The starting design is a nanobody that sits against a strand of its target, NrdH-redoxin, and the helix that follows it. CDR3 pairs with the strand backbone to backbone, while CDR2 rests on the helix.

Target sequence: MSVTIYTTPTCQYCKMAKQYFQENNIDYTEYDVSENEEKRSEMVEKSGQMGVPVIDVEGQLIVGFDKSVVAEALESSEQTGEAEKQAEEQSASGESKAA

Starting nanobody: QVQLVESGGGLVQAGGSLRLSCAASGLTSSIYSTAWFRRAPGKEREFVAAISWSGGRTYYADSVKGRFTISRDHAKNTVSLQMNSLRPEDTAVYYCAAGRIIDIYRPYREEYYKYWGQGTRVTVSA

In silico complex, binder last:
């Protein structure tokens, strides 16, 4: 599970999001975009806007912070990963049939 | 290729109800948020409602809050907009849109929605 958060030091909602991650034992990578121009550009390219926080849960982007939306993204990424594994296995076993 | 098809539009008298549906095809992942926008005659397109990927979070424009309900049916891969207490001001073409970004404070930004349907017409007579 990959969780990334883009922040600035003065961002109140960023602090709330990190507190949520910590309270729920969610590992995350933080980039402070006030001092990291490369990561600021990355954030803008991914989200289409310049505000923080931006939270990336396995490619699902959340602009701002709402814990129910973040929890939903975490659940969805777990289910999607399992479905992709099952589809991959079925495709491998099914490829031997003639069309 | 993702395709969105709206249905359920029509003519209804003020105070009545309609239920719009948005069917998605070509989505290989369930990680798309969905929104409804509308365009009234002579006006710019405006946000109506949005729903998160699994349906746990919903958003509404102030003008429809309390009258419209957006919902998601995962089994049918559809998103619906239940429109109650309709007014002549609700007359518009309604568009279903989908994207992978959800903005907690600005779900109304059209730039977040990559895929759009062709629209379904709703007419509310006085």
């Amino acid at each position: 599970m990959s969780v990334t958060i883009y922040t600035t030091p003065t961002c109140q909602y960023c602090k709330m999001a990190k507190q949520y991650f910590q309270e729920n034992n969610i590992d995350y990578t933080e980039y402070d975009v006030s001092e990291n121009e490369e990561k600021r550009s990355e954030m803008v390219e991914k989200s289409g806007q310049m505000g923080v926080p931006v939270i990336d849960v396995e490619g699902q982007l959340i602009v701002g912070f709402d814990k129910s939306v973040v929890a939903e993204a975490l659940e969805s990424s777990e289910q999607t990963g399992e479905a992709e594994k099952q589809a991959e296995e079925q495709s491998a076993s099914g490829e031997s049939k003639a069309a | 290729q993702v395709q969105l098809v709206e249905s359920g539009g029509g003519l209804v008298q003020a105070g009545g109800s309609l239920r719009l549906s948005c069917a998605a095809s070509g989505l290989t992942s369930s990680i798309y948020s969905t929104a409804w926008f509308r365009r009234a005659p002579g006006k710019e397109r405006e946000f109506v409602a949005a729903i998160s990927w699994s349906g746990g979070r919903t958003y509404y424009a102030d003008s429809v809050k309390g009258r419209f309900t957006i919902s998601r049916d995962h089994a049918k891969n559809t998103v619906s907009l239940q429109m109650n207490s309709l007014r002549p001001e609700d007359t518009a073409v309604y568009y279903c849109a989908a994207g992978r970004i959800i903005d907690i404070y600005r779900p109304y930004r059209e730039e977040y929605y990559k895929y759009w349907g062709q629209g379904t017409r709703v007419t509310v007579s006085a």

Residues are numbered sequentially along each chain, not by an antibody scheme. Binder I102 and I104 hydrogen-bond to the target strand at L61 and V63, and binder S52, S54 and G56 gather around target E72 on the helix. All structures and binding effects here are computed predictions, not laboratory measurements. Each design makes one swap in the baseline, the best design so far.

## W53H

Binder W53 lies against target Q60, I62, V69 and A73. How does W53H rate as a change to binding?

Neutral, the model predicts, so the baseline stays. Histidine keeps only the Q60 contact. Elsewhere, binder R100 gains a backbone bond to target L61 and binder Y112 meets target Q49, which may offset the loss.

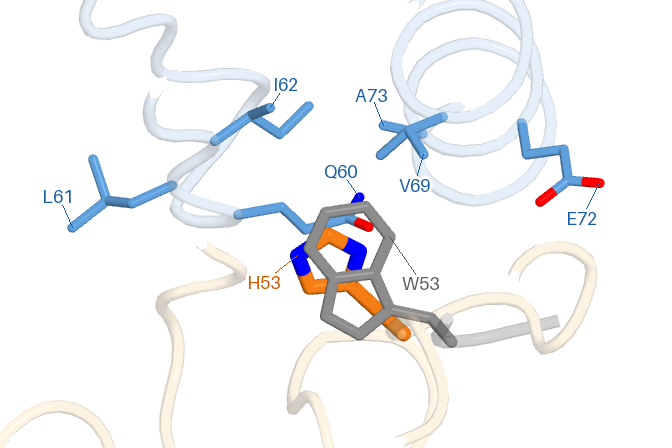
W53H, with the old side chain in gray, the new one in orange, and target Q60, I62, V69 and A73 among the residues in blue. Dashes in these pictures mark polar contacts in a single prediction; the text goes by what most predictions agree on, which may be fewer bonds.

## I104F

Binder I104 bonds to the backbone of target V63 and nestles among I62, G64, F65, D66 and V69. Does I104F improve binding?

No, predicted binding is far worse. The model cannot place this design reliably, and the ring may be too bulky for the site.

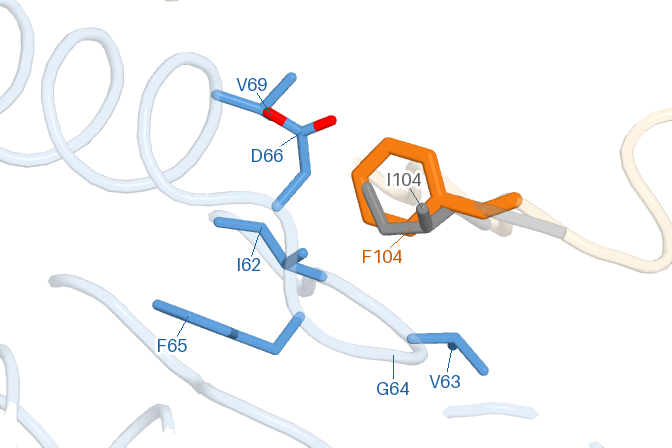
I104F beside target I62 through D66 and V69.

## D103L

Binder D103 touches only target V63. Does D103L retain, exceed or fall short of the baseline's binding?

It is predicted to fall far short, and no dependable complex emerges. Leucine would seem to suit a valine neighbour, so the old contact does not explain the loss.

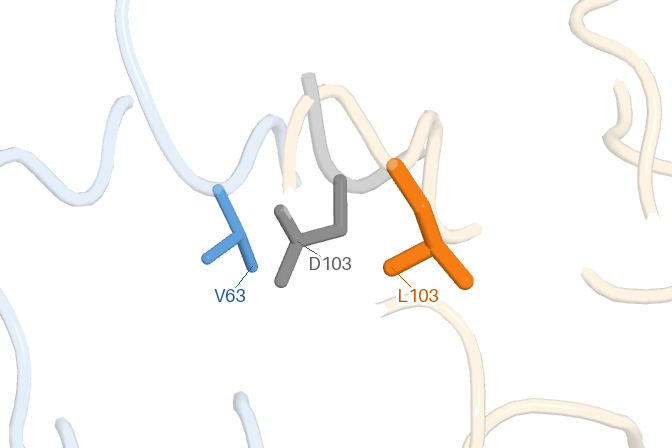
D103L beside target V63.

## S54H

Binder S54 hydrogen-bonds to target E72 through both backbone and side chain. Is S54H likely to harm binding?

No, it is predicted to be neutral, and is not kept. Histidine preserves the backbone bond and trades the side-chain bond for contact with target S76, apparently an even exchange.

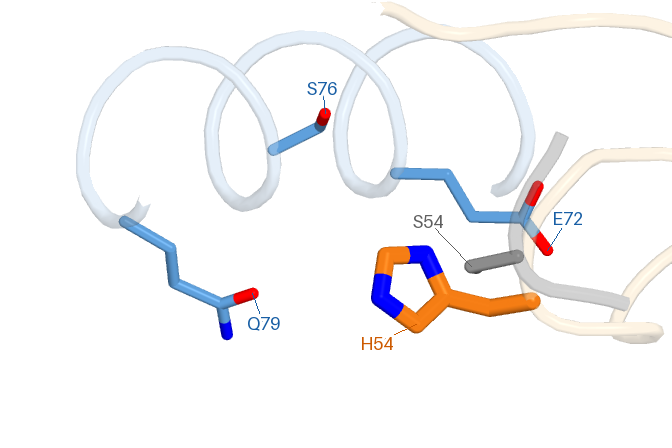
S54H with target E72, S76 and Q79.

## G56L

The backbone of binder G56 also bonds to target E72. In the model, does G56L tighten or loosen the complex?

It loosens it. Leucine touches E72 but the hydrogen bond disappears, as do CDR3 contacts from I104 to target V69 and Y105 to target Y13. Glycine may allow a turn that leucine cannot easily adopt.

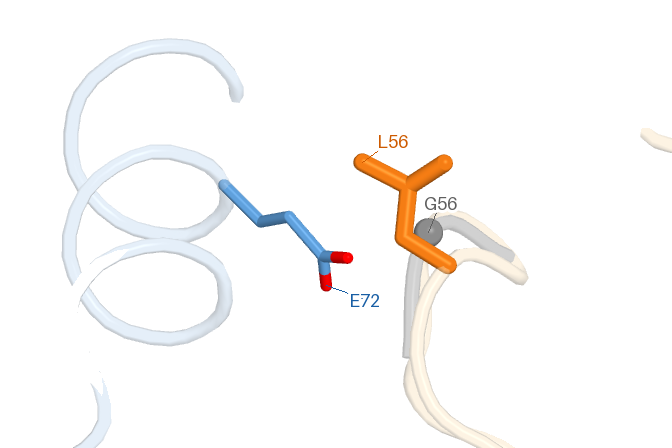
G56L next to target E72.

## I104M

Binder I104 fits its branched side chain between target I62, F65 and their neighbours. How is binding affected by I104M?

Very negatively, in the prediction. Methionine keeps the backbone bond to target V63 and still touches G64, D66 and V69, but loses I62 and F65. A longer, unbranched chain seems a poor fit here.

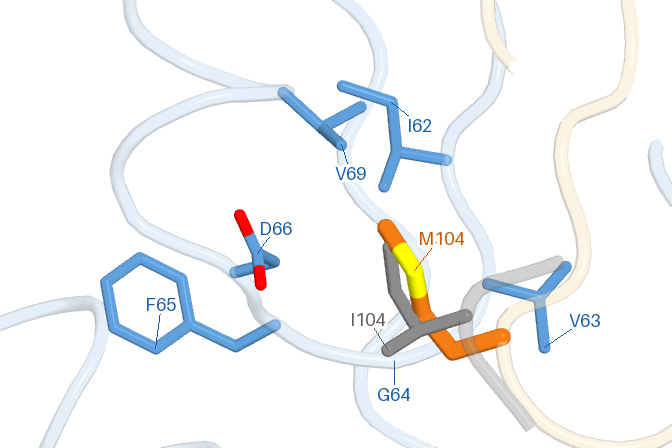
I104M with target I62 through D66 and V69.

## I101F

Binder I101 rests on target S47 and L61. How does I101F rate as a change to binding?

Very harmful, according to the model, which finds no convincing placement. Both residues are hydrophobic, so size or shape is the likelier problem.

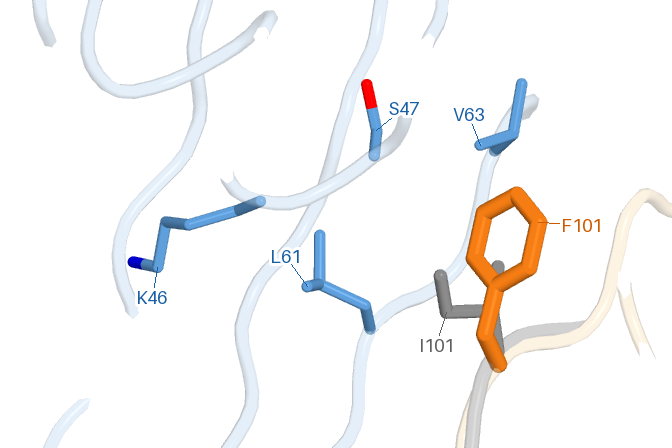
I101F near target K46, S47, L61 and V63.

## I104V

Binder I104 contacts target I62 through D66, as well as V69. Does I104V improve binding?

Yes, predicted binding improves, and this design becomes the baseline. Valine keeps the backbone bond to target V63 but packs against only G64 and D66, so added contact cannot explain the gain. Given the phenylalanine and methionine results, the site probably prefers a compact, beta-branched residue, a shape that suits strand pairing.

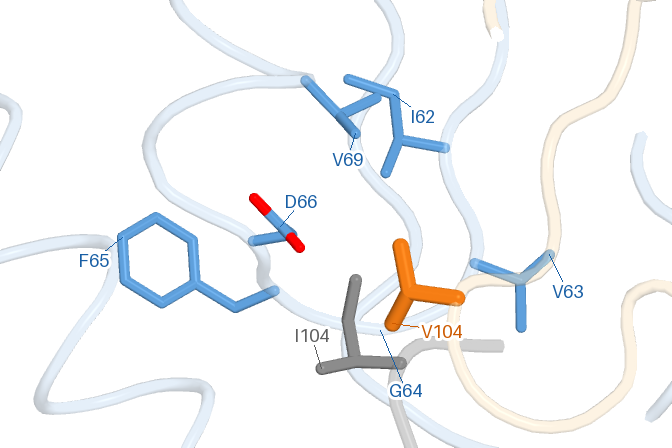
I104V alongside target I62 through D66 and V69.

## K114S

Binder K114, in CDR3, has no lasting contact with the target. Does K114S retain, exceed or fall short of the baseline's binding?

It retains it in the model, and the baseline stands. Serine makes no steady contact either, suggesting that this charge matters little to the interface.

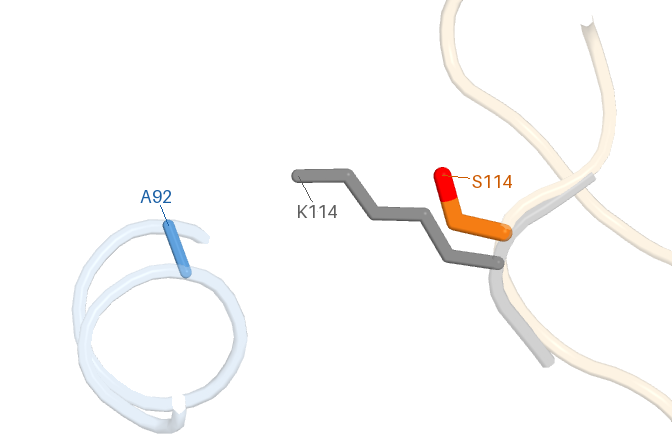
K114S with target A92.

## G26N

Binder G26, in CDR1, lies outside the interface. Is G26N likely to harm binding?

No, the predicted effect is neutral, and glycine stays. Asparagine also remains clear of the target, which probably explains the tolerance.

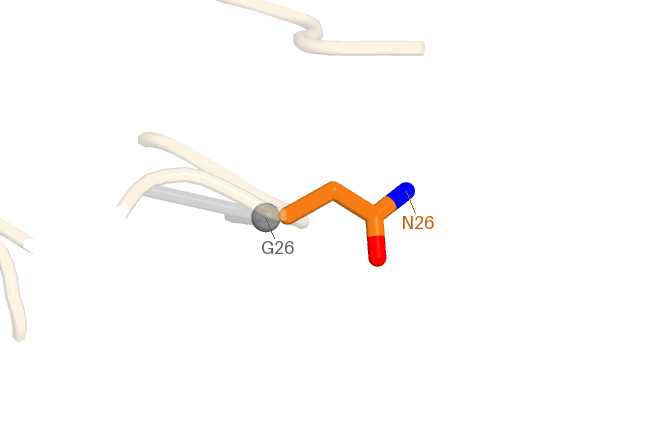
G26N, with no target residue close enough to draw.

## I101Y

Binder I101 meets target S47 on a helix and L61 on the strand. In the model, does I101Y tighten or loosen the complex?

It loosens it greatly, leaving no trustworthy arrangement. As with phenylalanine, an aromatic ring seems ill suited to this spot, and the hydroxyl offers no rescue.

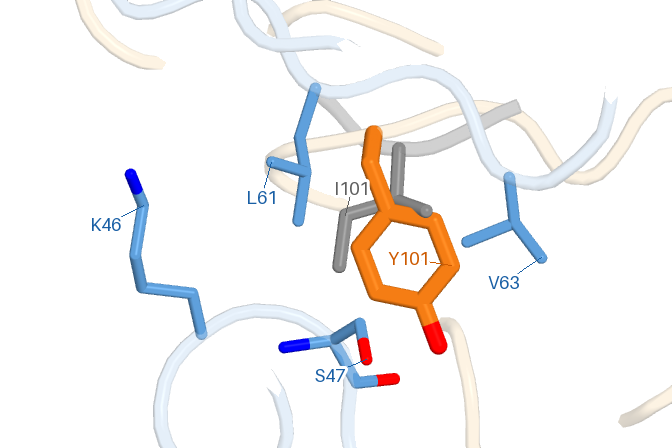
I101Y near target K46, S47, L61 and V63.

## D103N

Binder D103 leans on target V63. How is binding affected by D103N, which removes the charge at nearly the same size?

Negatively, the model predicts. Asparagine still touches V63, and binder G55 gains a bond to target E72, but binder R106 loses its bond to target Q49. The aspartate may help organize CDR3, something leucine could not do either.

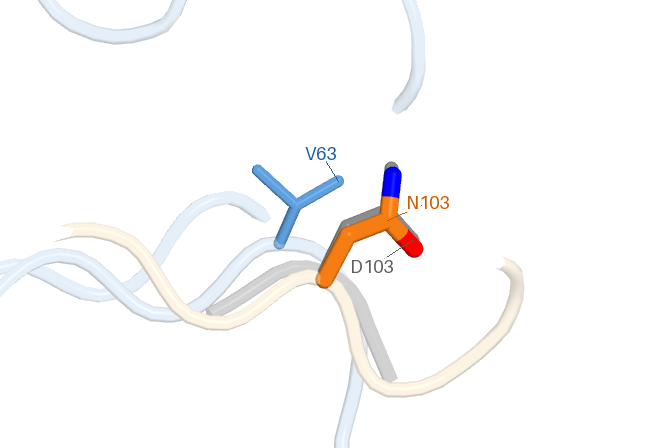
D103N beside target V63.

## Y59W

Binder Y59 only grazes target D66 and V69. How does Y59W rate as a change to binding?

Beneficial, by prediction, and it joins I104V in the baseline. Tryptophan settles against target V69, its larger ring probably covering hydrophobic surface that tyrosine scarcely reaches.

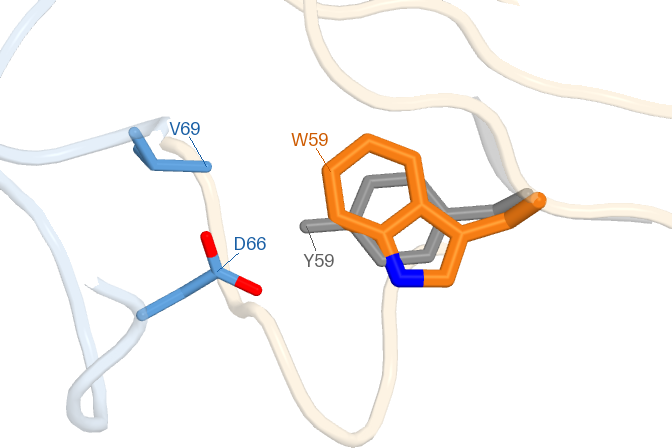
Y59W with target D66 and V69.

## I31D

Binder I31, in CDR1, touches target Q60. Does I31D improve binding?

No, predicted binding is about the same, so the swap is not carried forward. Aspartate loses the contact, but the backbone of binder S30 bonds to Q60 and binder Y112 reaches target Q49, perhaps compensating.

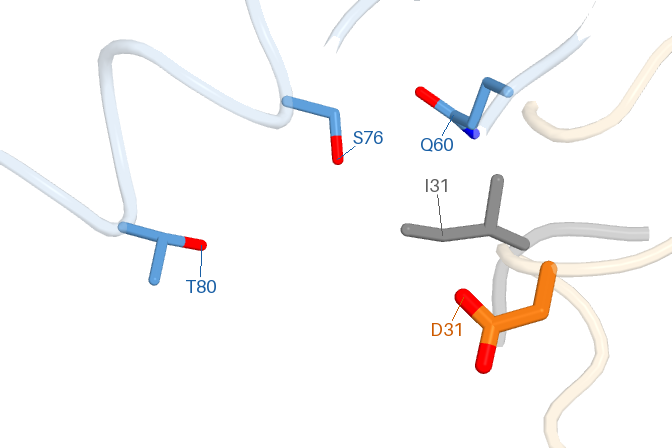
I31D with target Q60, S76 and T80.

## Y105D

Binder Y105 lies against target Y13 and G64 and, in this baseline, hydrogen-bonds to the backbone of F65. Does Y105D retain, exceed or fall short of the baseline's binding?

It falls far short in the prediction. Aspartate holds no steady contact, the nanobody shifts, and binder W53 loses a backbone bond to target E72. The tyrosine appears to anchor the binder's orientation.

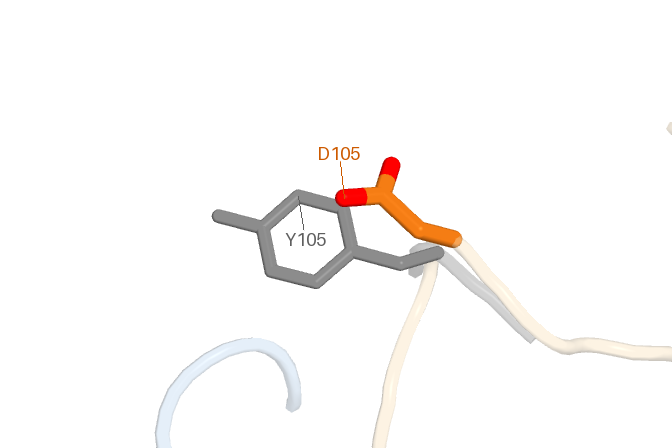
Y105D, with the old binder laid onto the new pose and no target residue near enough to draw.

## R57H

Binder R57 forms a salt bridge with target D66 and touches V69. Is R57H likely to harm binding?

Yes, it is predicted to be harmful. Histidine hydrogen-bonds to target S68 and E72 and still touches V69, but the salt bridge is gone and binder I102 loses its own contact with V69. The new bonds seem not to replace the charge pair.

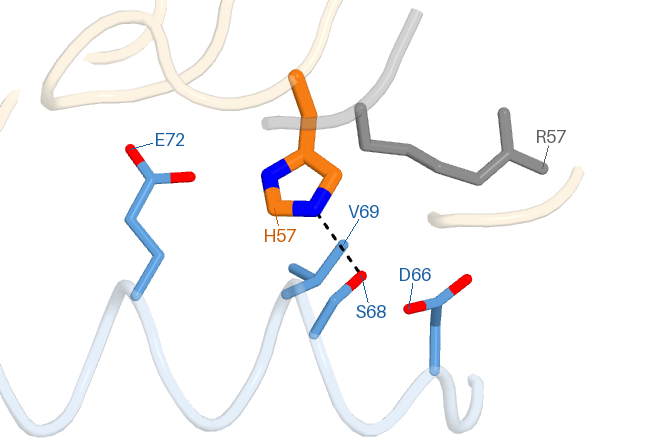
R57H with target D66, S68, V69 and E72.

## D103R

Binder D103 carries a negative charge beside target V63. In the model, does D103R tighten or loosen the complex?

It loosens it severely, and the binder's position becomes uncertain. Arginine adds bulk and reverses the charge, so the result fits the idea that a small, acidic residue supports the loop's shape.

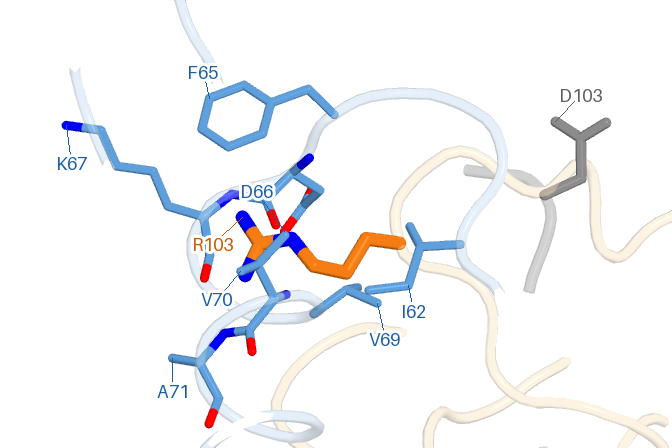
D103R laid onto the earlier design's pose, with target residues including I62, F65, D66 and V69.

## I101F with V104 and W59

Binder I101 still contacts target S47 and L61. How is binding affected by I101F now that the baseline carries I104V/Y59W?

Very negatively, the model again predicts. This time the ring is placed, touching target S47, L61 and V63. Those contacts do not explain the loss, though accommodating the ring may strain the neighbouring strand pairing.

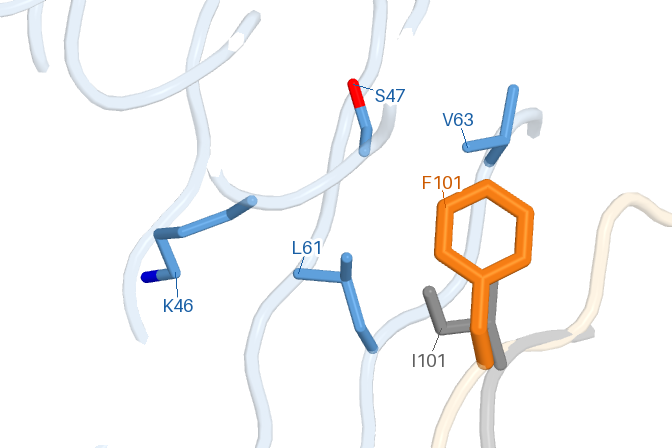
I101F with target K46, S47, L61 and V63.

## Which design comes out best?

The best design carries I104V/Y59W. It is predicted to bind far better than the start, with a confidently modelled interface.

Final nanobody: QVQLVESGGGLVQAGGSLRLSCAASGLTSSIYSTAWFRRAPGKEREFVAAISWSGGRTWYADSVKGRFTISRDHAKNTVSLQMNSLRPEDTAVYYCAAGRIIDVYRPYREEYYKYWGQGTRVTVSA

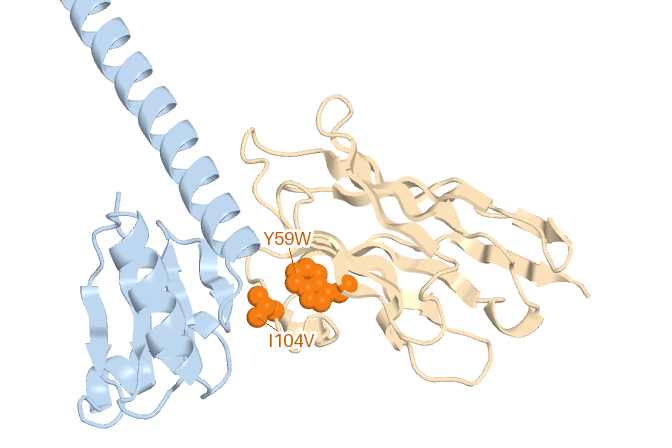
The final complex, with the target in pale blue, the binder in pale orange and the I104V/Y59W side chains as orange spheres.

## What does this target want from a binder?

The predictions favor a CDR3 that pairs with target L61 and V63 through the backbone of binder positions 102 and 104. Around that pairing, they favor isoleucine at 101, aspartate at 103, a compact valine at 104, and tyrosine at 105 to reach target Y13, G64 and F65. In CDR2, they favor hydrogen bonds to target E72 with glycine kept at 56, arginine at 57 opposite target D66, and tryptophan at 59 over target V69.

The swaps tried at binder positions 26, 31, 53, 54 and 114 make little predicted difference. The model disfavors aromatic rings at 101, long or bulky side chains at 104, leucine at 56, and giving up the charge at 57 or 103 or the tyrosine at 105.